Editing a nanobody against bacterial free methionine-R-sulfoxide reductase

The starting design is a nanobody that lies against bacterial free methionine-R-sulfoxide reductase, using all three CDR loops and part of its framework.

Target: MDATSRSASSRPYADIAARLTTSGDRASRMQAVVDALWDALHDKGVSWVGFYLHEGADELTLGPRRDKPACSPIGLHGACGKAFLSRQPLVVRDVAELGANYIACDPRDRSEVVIPVFDERGRCWGVLDVDSHEVGAFDERDVQGLRAVLAAAGL

Starting nanobody: EVQLVESGGGVVQPGGSLRLSCAASGFTISDYLSYWYRQAAGIERELIASIDSDGLTLYVDSVKGRFTISRDNSENTMYLQMNSLRAEDTGLYYCATLLIENVINRDVWGQGTLVTVSS

A model of the two together, with the target as the first chain:
């Protein structure tokens, strides 16, 4: 099966979003998001999910994540930094295409999708990063699904 | 076909000023996130400033207040005005633009321009 035949319905983002609420502080809502995404997706091509936060420096720091630690801090030159700086979601089809901008925390990771997150004033405070060991694991449908999950948690 | 070309580097005394230019061809620079990096000898490239498609800027602490990133959309060119230069600002300066089409992205880099701050 080639990448063009993959369906957005292969990952149950609507069901994941239905399990979330906007109650609690930002930290607990972030934890709820990564828990819900991991529990539903770790056997559907997702190898890691986590937040990276911009707390006033030229770097991002690791926030809530599943199922293991990752690099922290990371510079703004990688996919997470680019999504933060551009304020746009990014899909990396193959991390080998990043060249010098690749931040290699897990050498098995091959693709990722990164979604910036904003406060009520429209200021970007971080990103949600989702990785896979497979090349081409994510597309625009995952972007839409992840945005819906974040919105369900008030993020 | 897409290209970035830096210019304006040179040798300058501490306390001096330089203006770097980054001319874009093959795309409209104001549509995308653009940034300046610098690389000192023996050190990895570091981000120093960025400007997004809305004109929102970010500066790292070591250059804040001394450097100003800007662009001239009629000339399709980005600039870095560097004032109050210090010896630690010496390095190779690169401009880059993140091209994004429908979430697919790649960087376009210039070849770099050398800045030397020495007395």
């Amino acid at each position: 099966m080639d990448a063009t035949s993959r369906s957005a319905s292969s990952r149950p983002y609507a069901d994941i979003a239905a399990r979330l609420t906007t109650s609690g502080d930002r930290a607990s809502r972030m934890q709820a998001v990564v828990d819900a995404l991991w529990d539903a997706l770790h056997d559907k091509g997702v190898s890691w999910v986590g937040f990276y936060l911009h707390e006033g420096a030229d770097e991002l720091t690791l926030g809530p994540r599943r199922d293991k630690p990752a690099c922290s801090p990371i510079g703004l030159h990688g996919a997470c930094g680019k999504a933060f700086l551009s304020r746009q979601p990014l899909v990396v089809r193959d991390v080998a295409e990043l060249g010098a901008n690749y931040i290699a925390c897990d050498p098995r990771d091959r693709s990722e999708v990164v979604i910036p997150v904003f406060d009520e004033r429209g200021r970007c405070w971080g990103v949600l990063d989702v990785d896979s060991h497979e090349v081409g694991a994510f597309d625009e449908r995952d972007v839409q699904g992840l945005r819906a999950v974040l919105a369900a948690a008030g993020l | 076909e897409v290209q970035l070309v830096e210019s304006g580097g040179g040798v300058v005394q501490p306390g001096g000023s330089l203006r770097l230019s980054c001319a874009a061809s093959g795309f409209t620079i104001s549509d995308y996130l653009s940034y300046w990096y610098r690389q000192a000898a023996g050190i990895e490239r570091e981000l120093i400033a960025s400007i997004d498609s809305d004109g929102l800027t970010l500066y790292v602490d070591s250059v804040k207040g001394r450097f100003t990133i800007s662009r001239d959309n009629s000339e399709n060119t980005m600039y870095l005005q560097m004032n109050s230069l210090r010896a630690e600002d010496t390095g190779l300066y690169y401009c880059a633009t993140l091209l994004i089409e429908n979430v697919i992205n790649r960087d376009v880099w210039g070849q770099g321009t050398l800045v030397t701050v020495s007395s």

Numbering runs sequentially along each chain. In CDR3, L98, I100 and N105 gather around target L90, V103 pairs backbone to backbone with target V91, and D107 forms a salt bridge with target K82. Binder L33 and L58 meet L85 on a target helix, while binder D54 pairs with target R87. All structures and binding outcomes here are computational estimates, and none has been measured. Each candidate is made from, and compared with, the baseline, meaning the best design so far.

What does L56->D in CDR2 do?

Prediction: This candidate is predicted to bind far worse. The leucine only grazes target R87, and an aspartate might seem a natural partner for that arginine. However, the variant cannot be placed reliably on the target, so contacts do not explain the loss.

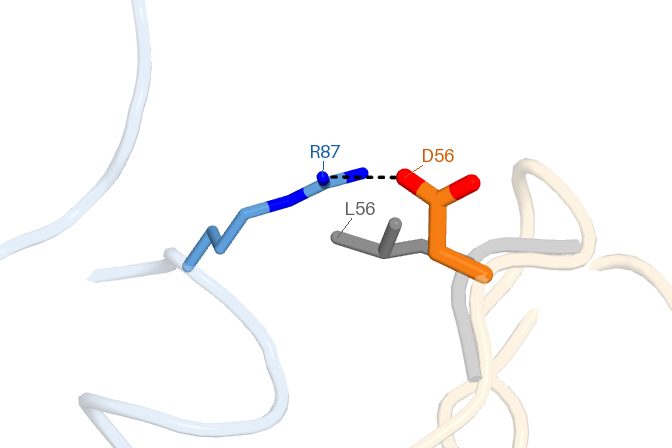
L56->D beside target R87, with the old side chain in gray, the new one in orange and target residues in blue. Dashes in these pictures mark polar contacts in a single prediction; the text counts only contacts that most of the models share.

How do L98->N and I104->M fare together in CDR3?

Prediction: Predicted affinity falls steeply. Binder L98 rests against target K82 and L90, whereas I104 just brushes target V91. Making the more engaged residue polar is a plausible cause, but the edits come together and yield no dependable pose.

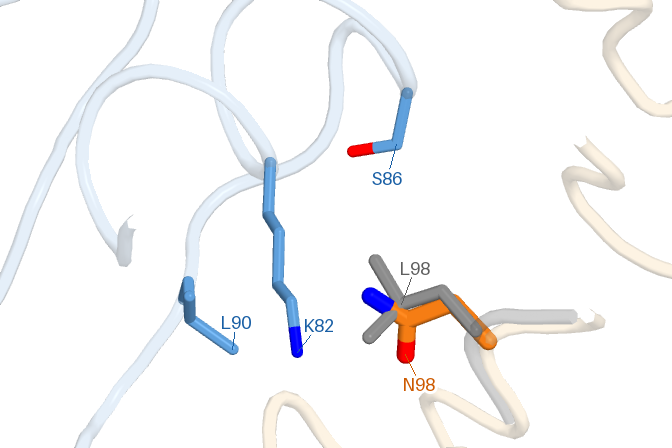
Binder L98->N near target K82, S86 and L90.

What about S50->P in CDR2 with N105->D in CDR3?

Prediction: The pair is computed to be strongly unfavorable. In the baseline, S50 lies at the edge of target L85, and N105 touches target L90 and hydrogen-bonds to the backbone of target V91. Proline may distort the binder, and aspartate brings charge to a hydrophobic surface, but the variant's placement is too uncertain to check either idea.

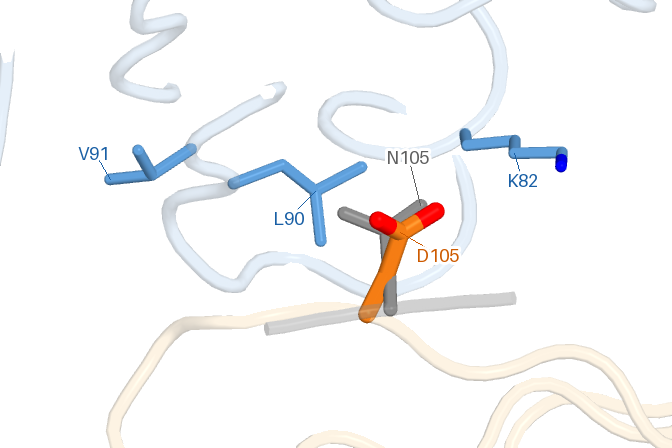
N105->D with target K82, L90 and V91.

What happens with N105->P alone?

Prediction: Predicted affinity rises sharply, and this candidate becomes the baseline. Proline keeps the contact with target L90 but gives up the hydrogen bond to target V91, and binder V103 loses contact with target E140. A nonpolar ring may suit this hydrophobic strand better than an amide, or it may steady the loop.

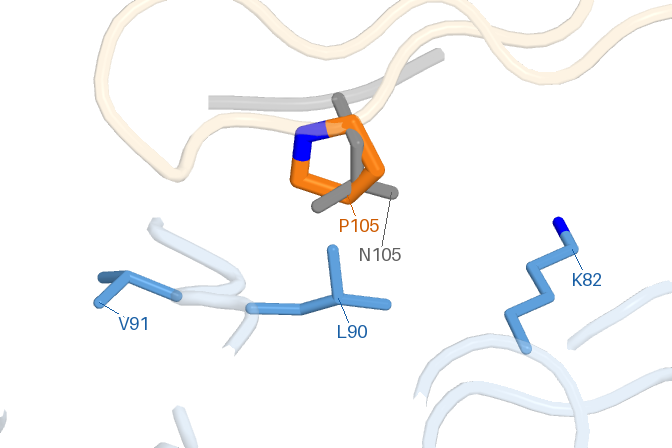
N105->P with target K82, L90 and V91.

How does the baseline respond to L33->F in CDR1 plus I104->L in CDR3?

Prediction: Predicted binding is greatly reduced. L33 sits against target L85 and S86, and I104 now leans on target V91. Both replacements remain hydrophobic, which suggests a problem of shape, though there is no trustworthy pose and neither edit can be singled out.

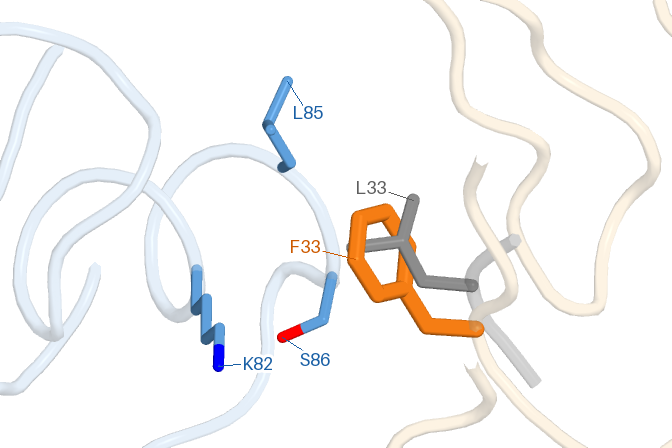
L33->F near target K82, L85 and S86.

What is the effect of S50->M in CDR2?

Prediction: The edit is predicted to impair binding severely. Where serine hardly reaches target L85, methionine contacts both L85 and L76. Binder Y37 gains a hydrogen bond to target N101, and V103 meets target V143, but framework L47 and V60 lose target L76 and D58, respectively. The longer side chain may shift how the nanobody sits.

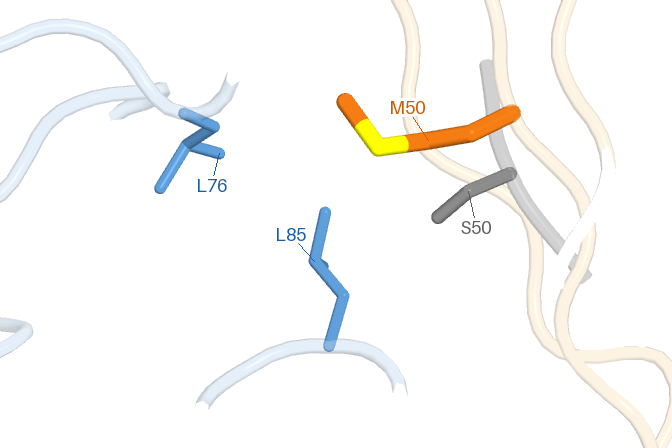
S50->M with target L76 and L85.

What does L33->F do by itself?

Prediction: It is predicted to bind much worse. Phenylalanine meets target L85 and S86 just as leucine does. Binder Y37 gains a hydrogen bond to the backbone of target H77, and V103 regains target E140, while D107 loses its hydrogen bond to target N101. The ring may be an awkward fit against the helix, although the contacts do not settle this.

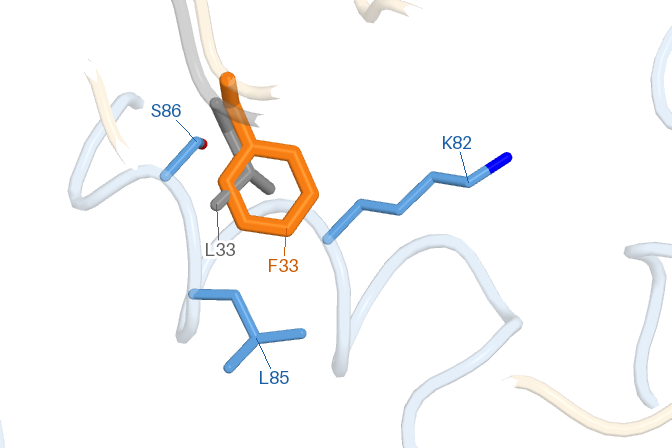
L33->F beside target K82, L85 and S86.

How does I100->M in CDR3 compare?

Prediction: Predicted affinity falls. Isoleucine spans target Q88 and L90, while methionine holds only L90. The branched, less flexible side chain probably covers this spot better.

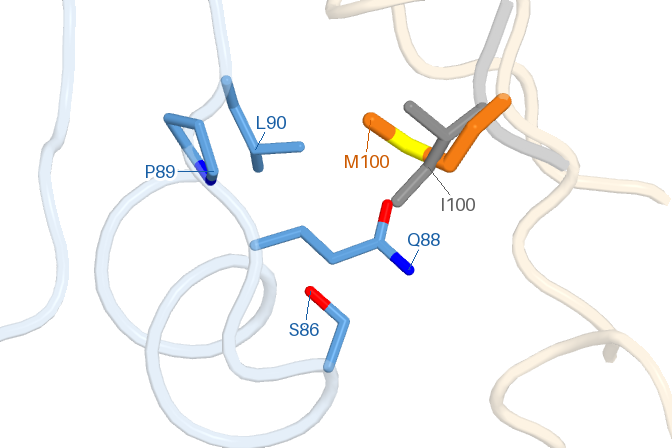
I100->M among target S86, Q88, P89 and L90.

What follows from P105->F and D107->E in CDR3?

Prediction: Predicted binding is improved, and both edits enter the baseline. Phenylalanine extends beyond target L90 to target K82, V92 and L98. Glutamate preserves the salt bridge to target K82 and the hydrogen bond to target N101, and also lies against the lysine. Binder V103 recovers target E140. Fuller coverage of a largely hydrophobic patch is a likely reason, but the credit belongs to the pair.

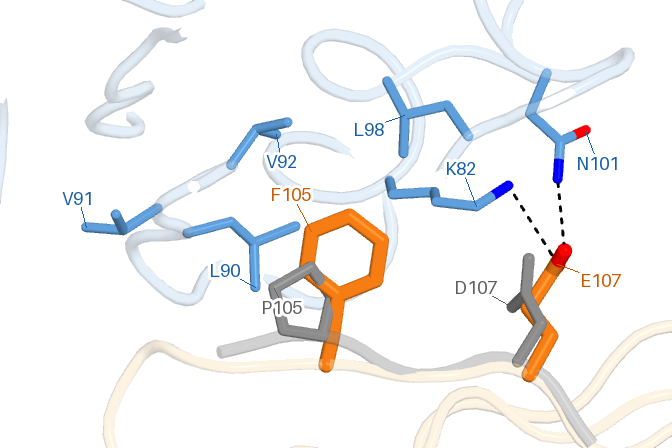
P105->F and D107->E with target K82, L90, V91, V92, L98 and N101.

What if D52->L in CDR2 accompanies F105->W?

Prediction: The combination is computed to be highly unfavorable. Tryptophan retains the phenylalanine's partners and adds a hydrogen bond to the backbone of target V91. Leucine touches target L85 and R87 but removes the salt bridge from D52 to that arginine. Binder Y35 and Y37 gain contacts with target K82, while N102 lets go of target E140. The lost charge pair, the larger ring, or both could be responsible.

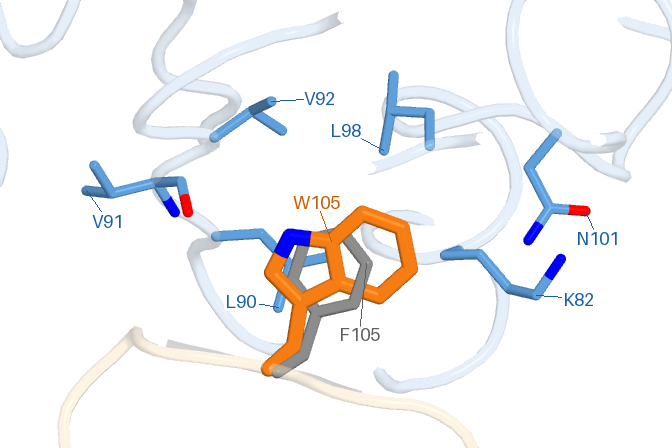
F105->W with target K82, L90, V91, V92, L98 and N101.

How do L33->I in CDR1 and L56->Y in CDR2 perform?

Prediction: Together they are predicted to bind far worse. Isoleucine still meets target L85 and S86, tyrosine still meets target R87, and binder Y35 gains target L85. These contacts offer no clear explanation.

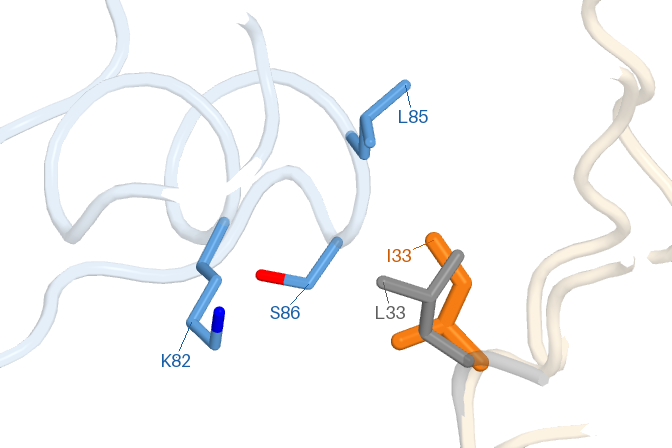
L33->I near target K82, L85 and S86.

What comes of F105->T with E107->N in CDR3?

Prediction: Predicted affinity drops heavily. The edits remove both the ring covering the patch around target L90 and the charge that pairs with target K82. Either loss could matter, but no reliable pose emerges to distinguish them.

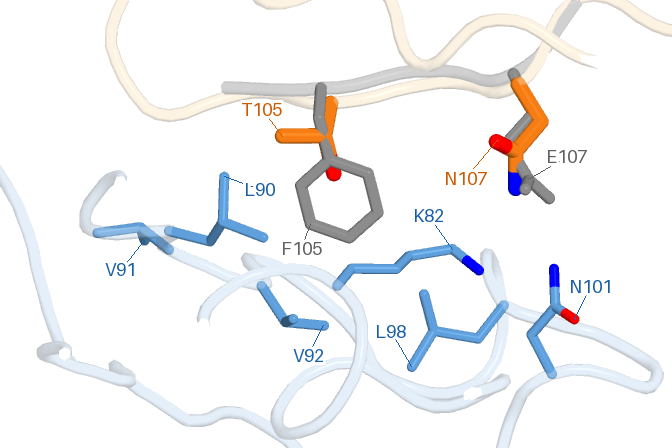
F105->T and E107->N laid onto the baseline's pose, with target K82, L90, V91, V92, L98 and N101.

What does S50->M do with F105 and E107 in place?

Prediction: Predicted binding is again greatly reduced. Methionine makes fuller contact with target L85, but binder F105 comes away from target K82. In both backgrounds, a local gain accompanies losses elsewhere, suggesting that there is little room for bulk here.

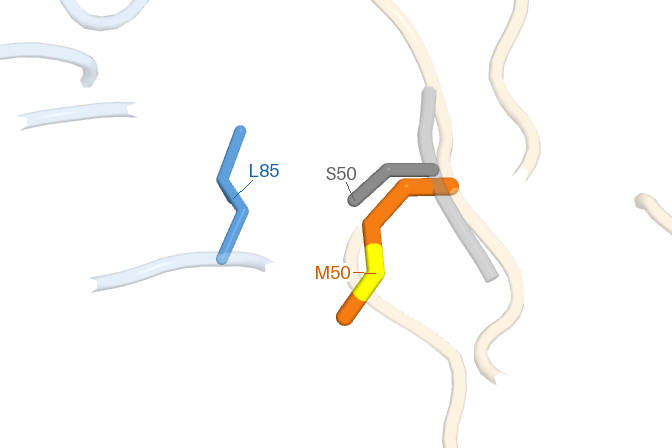
S50->M beside target L85.

And I100->L with N102->P in CDR3?

Prediction: These edits are predicted to impair binding severely. Leucine keeps target Q88 and L90, while proline touches target E140 but cannot donate the asparagine's hydrogen bond. Binder Y35 meets target K82, F105 and E107 lose their close fit against it, and binder D61 approaches the like-charged target D58. The missing bond or a reshaped loop may contribute, though neither edit is tested alone.

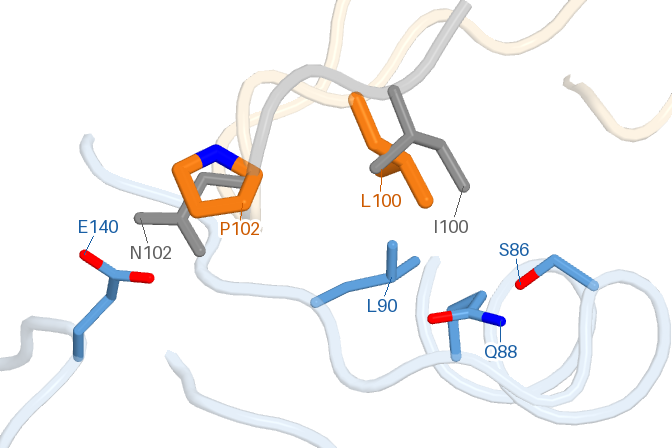
I100->L and N102->P with target S86, Q88, L90 and E140.

What results from Y35->F in CDR1 and F105->V in CDR3?

Prediction: This candidate is predicted to bind much worse. F35 settles against target K82 and L85, where tyrosine only skims K82. Valine, however, loses the ring's contacts and merely grazes target V91 and V92. Uncovering that patch probably outweighs the gain, although the edits cannot be separated.

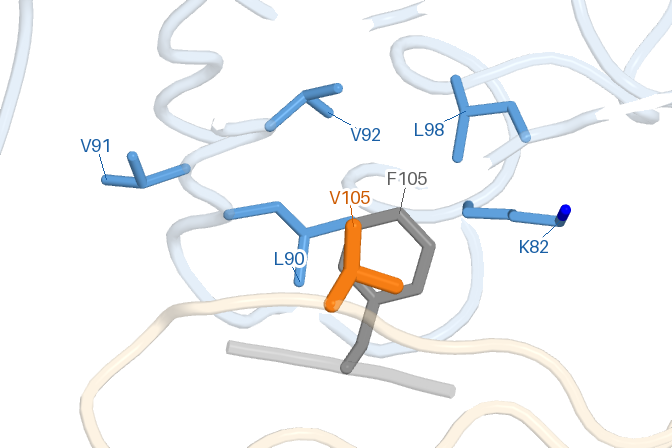
F105->V with target K82, L90, V91, V92 and L98.

The best design overall carries N105->F, reached by way of proline, and D107->E. It is predicted to bind far better than the start, and its interface is modelled with confidence.

Final nanobody: EVQLVESGGGVVQPGGSLRLSCAASGFTISDYLSYWYRQAAGIERELIASIDSDGLTLYVDSVKGRFTISRDNSENTMYLQMNSLRAEDTGLYYCATLLIENVIFREVWGQGTLVTVSS

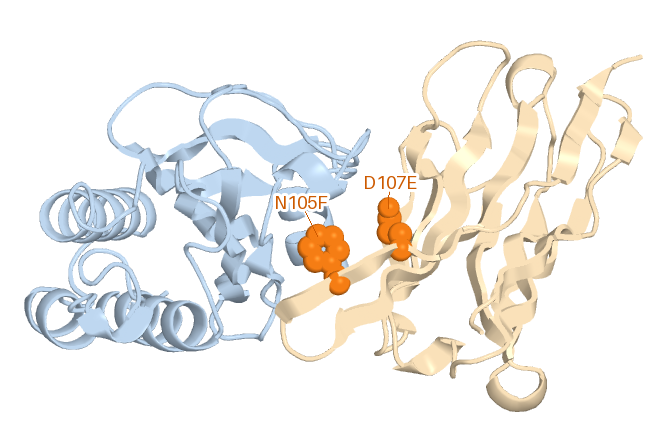
The whole final complex, with the target in pale blue, the binder in pale orange and side chains that differ from the start as orange spheres.

The predictions favor a CDR3 that covers the target strand from L90 to V92 with nonpolar side chains: phenylalanine at 105, isoleucine at 100, and V103 and I104 along target V91, with the backbone pairing at 103 intact. Beside them, binder L98 and an acidic residue at 107 meet target K82, and N102 hydrogen-bonds to target E140. Outside CDR3, the favored design keeps leucines at 33 and 58 against target L85, and surrounds target R87 with D52, D54 and L56.

Single edits argue against extra bulk at binder positions 33 and 50, aspartate at 56 and methionine at 100. Paired edits suggest, less firmly, keeping the salt bridges and not shrinking F105. A new local contact is a poor guide by itself, since predicted binding often falls when contacts elsewhere are disturbed.